The target is an arylamine N-acyltransferase from Streptomyces, and the binder is a 93-residue minibinder.

Target sequence: MQSHRPPRDPYWDRIGYHGPLEPTLDVLREICRKHVLEVPFEALEGPEGIRPVIDRAGVYDKIVTRHGGGFCLQANGLLSHHLREIGFDVTVLAAHIWVPHREYFSKGGDHLIMLVRLDGREWLVDASYTHLVYVDPIELVPGEQRQDGWVYRVRAEDGWYVVQRRGEREWLPLYRFVPEAHTVEDFEESVAFHLDGETVSETTRTLMCSRGIRGGKVSLVNNVLTIAEHGTVTTRQVRDARDCAQIMARIFRGHRGLAERGLRIWERMREDREAAGSAPRPTAAQGA
Starting binder sequence: GKRRMRKVVEWAARQIPAFDAADILAVFDERFADADDDVDIDDVSDFLDDVAEAVVERRRRNGLETEDSLSAAELKIKARDYILVYMLGLHNN

Structure prediction before any mutation:
């Protein structure tokens, strides 16, 4: 099959994908892996008091032009656009995140994922989630699906599809969805909710960033480093500013600006926690 | 609820060596014995703050402080960070 090769969109170089631009499963799998490995997850705008954008041009500038990262609406939105440009049949879905301490799925569908139809089969795609999630597309069929030492499954329950990962003792819900089409623009309310609702105070006080690695993910949430790799998950505290700088350099490999922003947020939060731990009662805080 | 918050307490306590999870869960169960549906994440945070203070005080009374002993403030911060990891679903189970 000979094809003319027009100038490639810079997005493909941004993720290091140099293969064919055609709607096949092998291409989809490689694109998903490249995206996960090269585009870091970050939600630094919240703690910085900056309203994130999710429009196509703004996200392209952030992730491709400026070689940055983003959160799920930004990174998965970008991926959905570029998959469509090369001929994939992509439906955007609104997923409801599992809330472990409440043991229910979120009432809002605030996580953007994709359904890709290909040769009469349907594949779920998610390249940007806070948790460890499948990197290779998973088929929307019953049964266990293994990848990289992890096991996933999709269960149909009362009109919902529930995506799960196998933990040490039980299946861990990740999110659920109904197979209803959305646009990226439908998620503008989710951005506002994150800024103005109960989540706003949590988002503005949470440092969250991560990077995909072979067979897993490296995540930093406030002072806790989590490494998922080869079917296991470990956690530790960040030891000091030097350690944090090394973690930020790893997560934001090749982007000094993001690494510096992340470290600055971490240092601000450390100062806030030290002040809270030693501060007198509010009426006597003059000596601090 | 109480049952769900108990899971958060157990997981967080297991991450912190100074916290004996079995003893802490026994104290949690006693403290919240009559609080069927009203235990929330703020109660867990306050409870683990109290645990951090008790751990430091017991260590001090028993003469067990070392150079590596964490302060009450440090233990509270660790507990709060692990609670957040649980709330975000980043714990391993």
């Amino acid at each position: 099959m000979q094809s003319h090769r027009p100038p490639r969109d810079p997005y493909w170089d941004r993720i290091g994908y140099h293969g064919p631009l055609e709607p096949t499963l092998d291409v989809l799998r490689e694109i998903c892996r490249k995206h996960v490995l090269e585009v870091p997850f970050e939600a630094l705008e919240g703690p910085e008091g900056i309203r994130p954008v999710i429009d196509r041009a703004g996200v392209y500038d952030k992730i491709v032009t400026r070689h940055g990262g983003g959160f799920c609406l930004q990174a998965n939105g970008l991926l959905s656009h570029h998959l469509r440009e090369i001929g994939f049949d992509v439906t955007v879905l609104a997923a409801h995140i599992w809330v472990p301490h409440r043991e229910y799925f979120s009432k809002g569908g605030d996580h953007l994922i994709m359904l890709v139809r290909l040769d009469g089969r349907e594949w779920l795609v998610d390249a940007s989630y806070t948790h460890l999630v499948y990197v290779d597309p998973i088929e929307l069929v019953p049964g266990e699906q293994r990848q990289d030492g992890w096991v996933y499954r999709v269960r149909a329950e009362d009109g919902w599809y529930v995506v799960q990962r196998r933990g040490e003792r039980e299946w861990l819900p990740l999110y659920r969805f109904v197979p209803e089409a959305h646009t990226v623009e439908d998620f503008e309310e989710s951005v506002a909710f994150h800024l103005d609702g109960e989540t706003v105070s949590e988002t503005t006080r949470t440092l969250m960033c991560s990077r995909g690695i072979r067979g897993g993910k490296v995540s930093l949430v406030n002072n806790v480093l989590t490494i998922a790799e080869h079917g296991t998950v470990t956690t530790r505290q960040v030891r000091d500013a030097r350690d944090c700088a090394q973690i930020m350099a790893r997560i934001f490999r090749g982007h000094r600006g993001l690494a510096e922003r992340g470290l600055r947020i971490w240092e601000r939060m450390r100062e806030d926690r030290e002040a809270a731990g030693s501060a007198p009662r509010p009426t006597a805080a003059q000596g601090a | 609820g109480k049952r769900r918050m108990r899971k958060v307490v157990e997981w967080a306590a297991r991450q912190i060596p100074a916290f004996d999870a079995a003893d802490i869960l026994a104290v949690f169960d006693e403290r919240f014995a009559d609080a069927d549906d009203d235990v929330d994440i703020d109660d867990v945070s306050d409870f683990l703050d109290d645990v951090a203070e008790a751990v430091v005080e017991r260590r001090r009374r028993n003469g067990l402080e070392t150079e590596d002993s964490l302060s009450a403030a440090e233990l509270k911060i660790k507990a709060r960070d692990y609670i957040l990891v649980y709330m975000l679903g980043l714990h391993n189970n």

Every structure and outcome here was computed by a structure prediction model, and none has been checked by experiment.

The first mutant carried a single edit to the starting design, G89M. Following G89M, predicted binding to the target was greatly reduced. G89 sits in the binder's C-terminal loop, just past helix 4, and made only slight contact with the target's P100 and H131. M89 lay against the target's S219 instead, and the whole binder shifted in its modelled pose. On helix 1, binder R4 let go of the target's R102 and paired with E170, while K7 lost its salt bridge with E103 and ended up near R169, a residue of the same charge. A likely reason is size: the long methionine side chain may not fit where glycine had none. The starting design remained the best design so far.

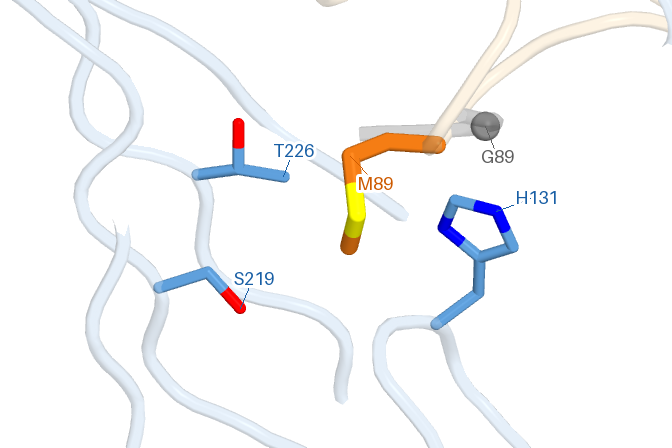
Close-up of G89M, with the old side chain in gray, the new one in orange and the target's residues, including H131 and S219, in blue. The close-ups each come from a single predicted structure, whose polar contacts are dashed; the description keeps to bonds found in a majority of the models.

The next mutant returned to the starting design and took D81V. With D81V, the overall complex was predicted to be much more loosely bound. D81, on helix 4, formed a salt bridge with the target's R273. For V81 the model gave no pose it could trust, so there are no new contacts to read. Valine carries no charge and cannot pair with an arginine, which probably accounts for at least part of the loss. The edit was dropped.

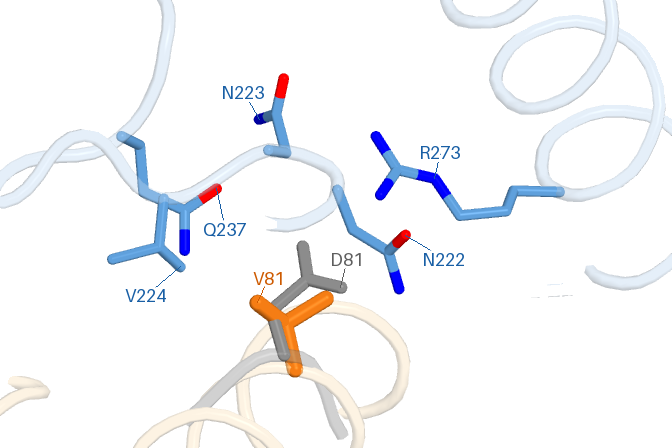
Close-up of D81V, with the target's R273, N222 and Q237 among the residues drawn.

Three edits on helix 4 then went in together: K78L, Y86N and L88N. Relative to the best design so far, K78L/Y86N/L88N was predicted to make the binder a far poorer binder of the target. Before the edits, K78 lay against the target's Q237, Y86 against P100 and H101, and L88 against M208 and V221, with the backbone of L88 also hydrogen-bonded to H131. Again the model offered no reliable pose. Two of the edits put a small polar asparagine where a larger side chain had rested on the target, which may have cost packing, but the trial cannot say which of the three did the damage. The starting design stayed in place.

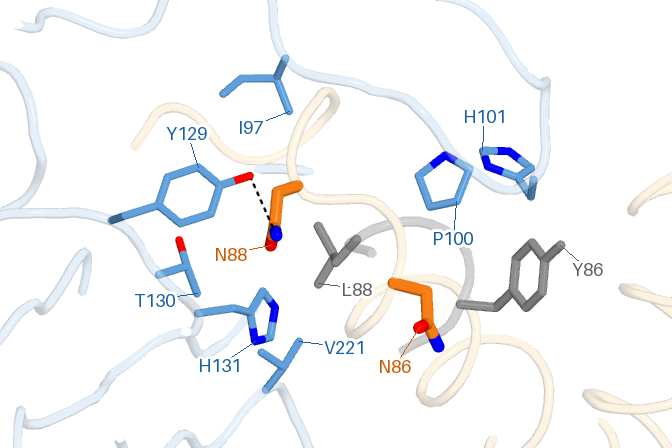
Close-up of Y86N and L88N, with the target's P100, H101, H131 and V221 among the residues drawn.

The next mutant changed helix 1 with R4W. Incorporating R4W was predicted to boost affinity. R4 had touched the target's H101, R102 and E103 and had made a hydrogen bond to the backbone of R102. W4 gave up that bond and packed on P100 and E103. Around it, binder K7 moved its salt bridge from E103 to E170, the backbone of G89 gained a hydrogen bond to R165, and H91 came to rest on L172, while Y86 lost its contact with P100. The broad aromatic ring of tryptophan may suit the surface of P100, though the neighbors' new contacts could matter as much. R4W was kept, and its mutant became the best design so far.

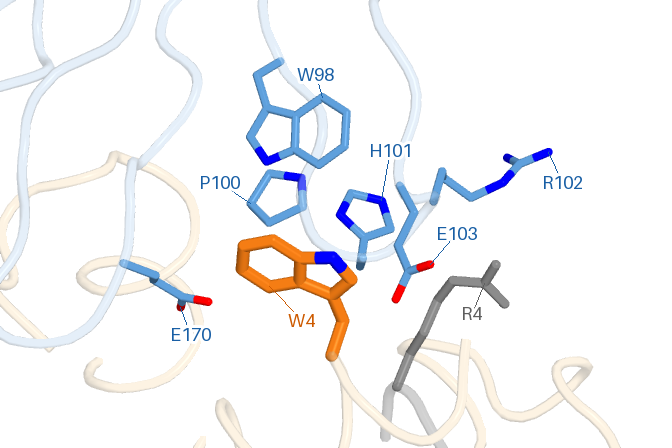
Close-up of R4W, with the target's P100, H101, R102 and E103 among the residues drawn.

On that background came M87Y, near the end of helix 4. Following M87Y, predicted binding to the target was enhanced. M87 had packed on the target's P100 and H101. Y87 held on to both and also reached V200, while W4 lost its contact with E103. The larger aromatic side chain probably covers more of this patch than methionine did. M87Y was carried forward alongside W4.

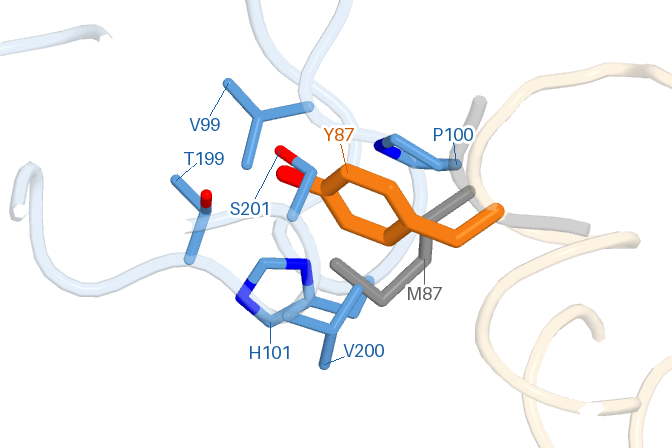
Close-up of M87Y, with the target's P100, H101 and V200 among the residues drawn.

The next mutant tried K78H, also on helix 4. With K78H, the overall complex was predicted to be just as tightly bound. K78 had packed on the target's Q237, and H78 did the same while adding a hydrogen bond to it. Both side chains are polar and both can sit beside a glutamine, so the exchange may simply have been close to even. The best design so far kept its lysine.

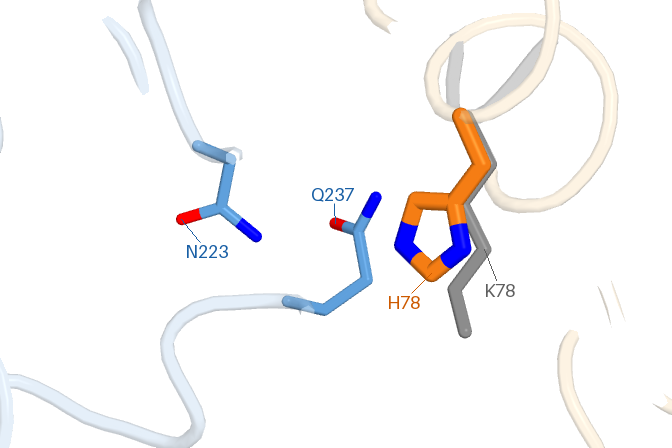
Close-up of K78H, with the target's N223 and Q237 drawn.

G89 was edited again, this time as G89P. Relative to the best design so far, G89P was predicted to make the binder a far poorer binder of the target. By now the backbone of G89 was hydrogen-bonded to the target's R165. With P89, the model could not settle on a credible pose. Glycine is the most flexible residue and proline the most rigid, so the loop may no longer have been able to take the shape it needed. G89 stayed.

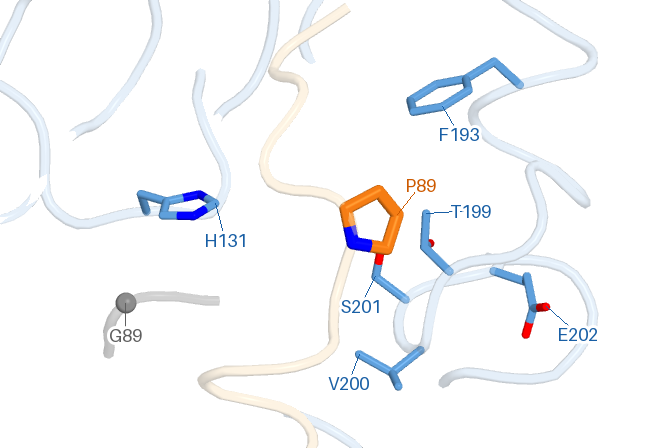
Close-up of G89P, with the target's H131, V200 and S201 among the residues drawn.

Next came S45V, on helix 3. Incorporating S45V was predicted to reduce affinity greatly. S45 had no steady contact with the target, whereas V45 packed on R281 and P282. Elsewhere, binder A73, L88 and L90 picked up contacts with G277, T130 and S219, and W11 lost its contact with T235. On paper that is more contact, not less, so the contacts do not explain the size of the drop. The edit was not kept.

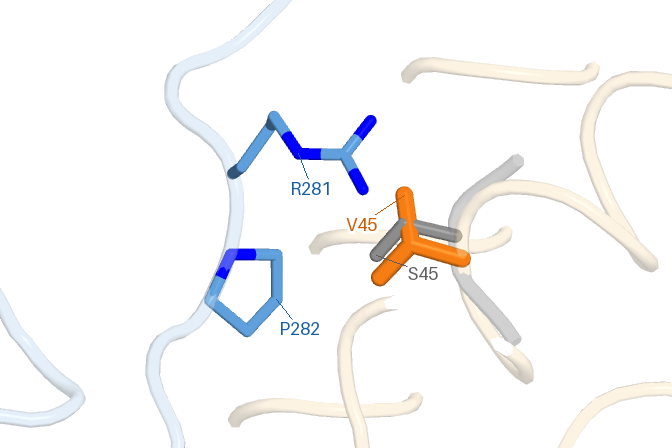
Close-up of S45V, with the target's R281 and P282 drawn.

N93D followed, at the very last residue of the binder. Following N93D, predicted binding to the target was unaltered. N93 held the target's E168 and R169 through backbone-to-backbone hydrogen bonds. D93 kept those and added a salt bridge with R169. The new charge suits an arginine, but the gain may have been small beside what the backbone already supplied. The best design so far went on with N93.

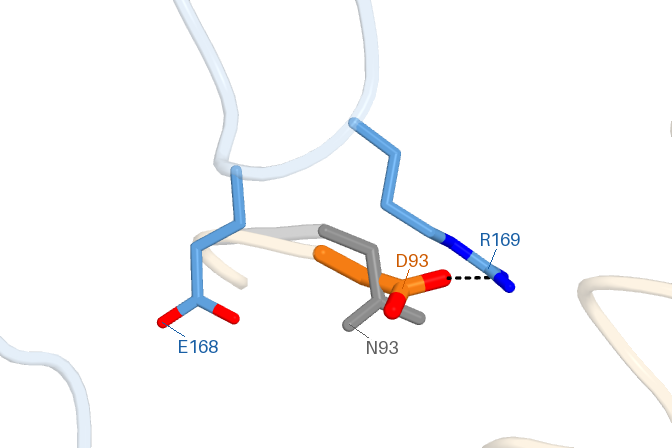
Close-up of N93D, with the target's E168 and R169 drawn.

One residue earlier in the same loop, the next mutant took N92L. With N92L, the overall complex was predicted to be much more loosely bound. N92 had been busy: it hydrogen-bonded to the target's R165 and to the backbone of G231, paired backbone to backbone with E168, and packed on V233. L92 kept only light contact with G167, L172 and V233. Binder Q15, V85 and L90 also lost contacts, with T235, V221 and L132, although W4 gained some with E103. Leucine's side chain cannot hydrogen-bond, which probably explains much of the loss. N92 was retained.

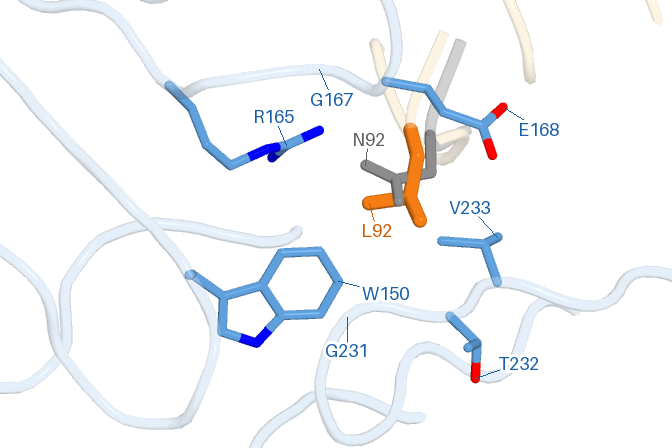
Close-up of N92L, with the target's R165, E168, G231 and V233 among the residues drawn.

Three edits were then combined: W4R, which restored the original arginine on helix 1, with I77N and K78H on helix 4. Relative to the best design so far, W4R/I77N/K78H was predicted to make the binder a better binder of the target. R4 packed on the target's E103, where W4 had lain on P100 and H101. I77 had packed on R273; N77 instead touched S278 and A279 and hydrogen-bonded to the backbone of A279. H78 again packed on and hydrogen-bonded to Q237. On helix 3, S45 now packed on R281, and D46 and D49 both formed salt bridges with it. K78H had made no difference alone, so the gain may lie in W4R, I77N or the combination, and the trial cannot separate them. All three edits were carried forward with Y87.

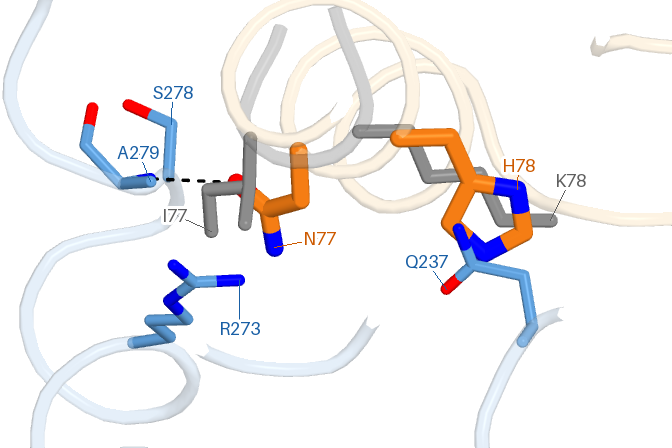
Close-up of I77N and K78H, with the target's Q237, R273, S278 and A279 drawn.

S45V was then tried again on this new background. Incorporating S45V was predicted not to alter affinity. S45 had packed on the target's R281; V45 packed on R281 and P282. Binder D42 gained a salt bridge and a backbone hydrogen bond with R281, and R80 lost its hydrogen bond to S278. The same edit had been very costly before, so its effect seems to depend on the rest of the interface, though the contacts do not show how. S45 remained.

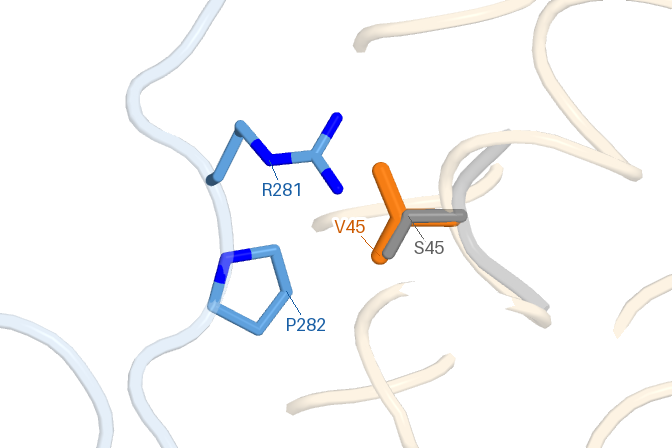
Close-up of S45V in the later background, with the target's R281 and P282 drawn.

The next mutant carried A22D, on helix 2. Following A22D, predicted binding to the target was unaltered. Neither A22 nor D22 had a steady contact with the target. Farther off, binder Y82 gained packing on Q237, and R14 was no longer close to the like-charged R169. A position facing away from the target would be expected to matter little to binding. The best design so far kept A22.

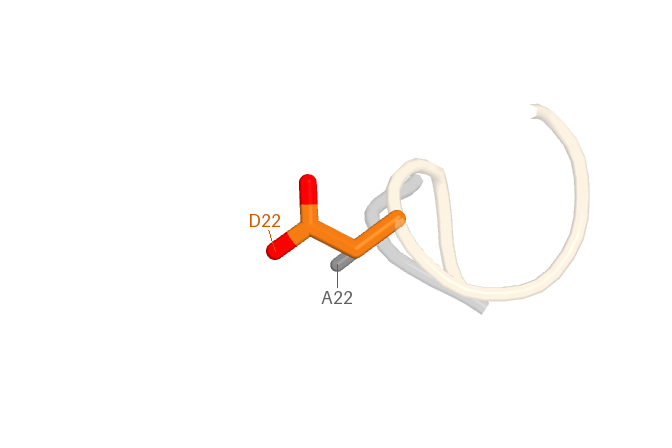
Close-up of A22D, where no target residue is close enough to be drawn.

Three edits came next as a set: K7Q on helix 1, D42N on helix 3 and L90V in the C-terminal loop. With K7Q/D42N/L90V, the overall complex was predicted to be much more loosely bound. K7 had formed a salt bridge with the target's E170, which Q7 only grazed. At position 42, both D and N made slight contact with R281, and N42 also with P282. L90 had packed on L132; V90 turned to H131 and T226 and gained a backbone hydrogen bond to H131. S45 lost its contact with R281. Losing the charge of K7 is a plausible cost, but the three edits were never separated. None was kept.

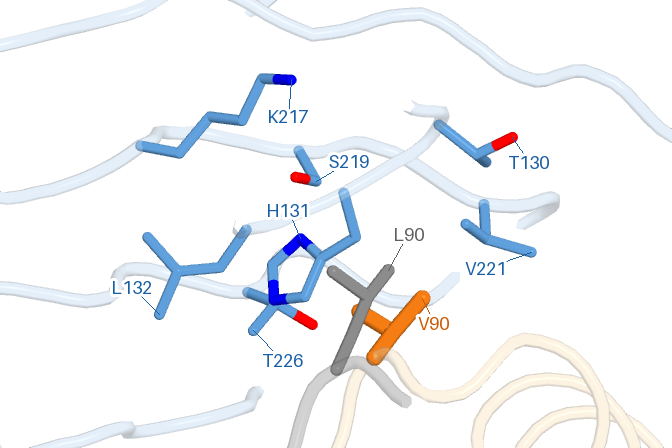
Close-up of L90V, with the target's H131, L132 and T226 among the residues drawn.

The last mutant tested I24V, on helix 2. Relative to the best design so far, I24V was predicted to make the binder an equivalent binder of the target. Neither I24 nor V24 steadily touched the target, and the one change seen elsewhere was that S45 lost its packing on R281. Isoleucine and valine are both greasy and close in size, so a small effect is unsurprising. The edit was not carried forward.

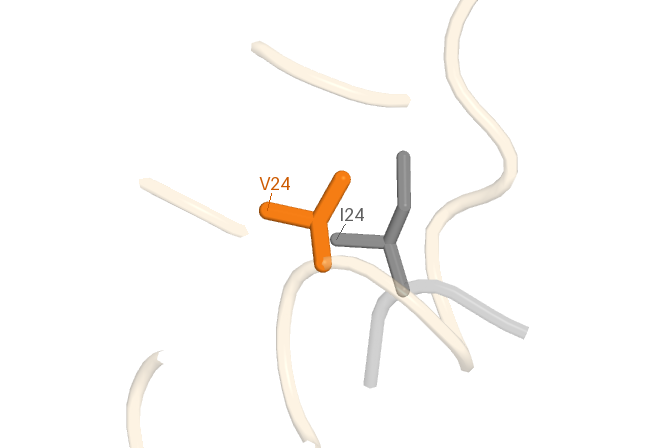
Close-up of I24V, where no target residue is close enough to be drawn.

The best design overall was therefore the W4R/I77N/K78H mutant, which also carried M87Y. It differs from the starting design at three positions, I77N, K78H and M87Y, since position 4 returned to arginine, and it was predicted to bind far better than the start.

Final binder sequence: GKRRMRKVVEWAARQIPAFDAADILAVFDERFADADDDVDIDDVSDFLDDVAEAVVERRRRNGLETEDSLSAAELKNHARDYILVYYLGLHNN

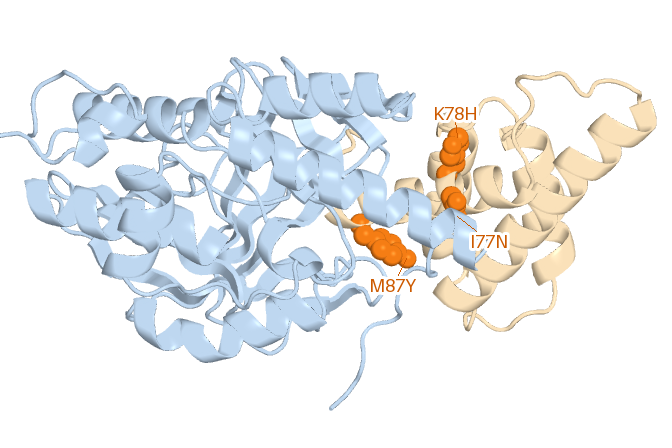
The whole final complex, with the target in pale blue, the binder in pale orange and the side chains that differ from the start as orange spheres.

Taken together, the predictions favor a binder that lays helix 4 and the loop after it along this target, with helices 1 and 3 adding charged contacts. At position 81 they favor an acid facing the target's R273, and valine there fared badly. Position 87 favors a large aromatic side chain over P100, H101 and V200. Position 78 accepts lysine or histidine beside Q237. Asparagine at 77 suits S278 and A279, though it was tested only in company.

In the loop, position 89 favors glycine, since both methionine and proline were very costly, and position 92 favors asparagine, whose polar side chain meets R165 and the backbone of G231. Position 93 tolerates asparagine or aspartate. Keeping Y86, L88 and L90 looks prudent, but they were edited only in groups.

On helix 1, a positive charge at position 7 matches E170, again with the doubt of a grouped trial, while position 4 worked as tryptophan or arginine depending on its surroundings. On helix 3, D46 and D49 match the positive R281, and S45 is best judged in context. What to avoid, on these predictions, is bulk or stiffness at G89, a greasy side chain at N92, and the loss of the charge at D81.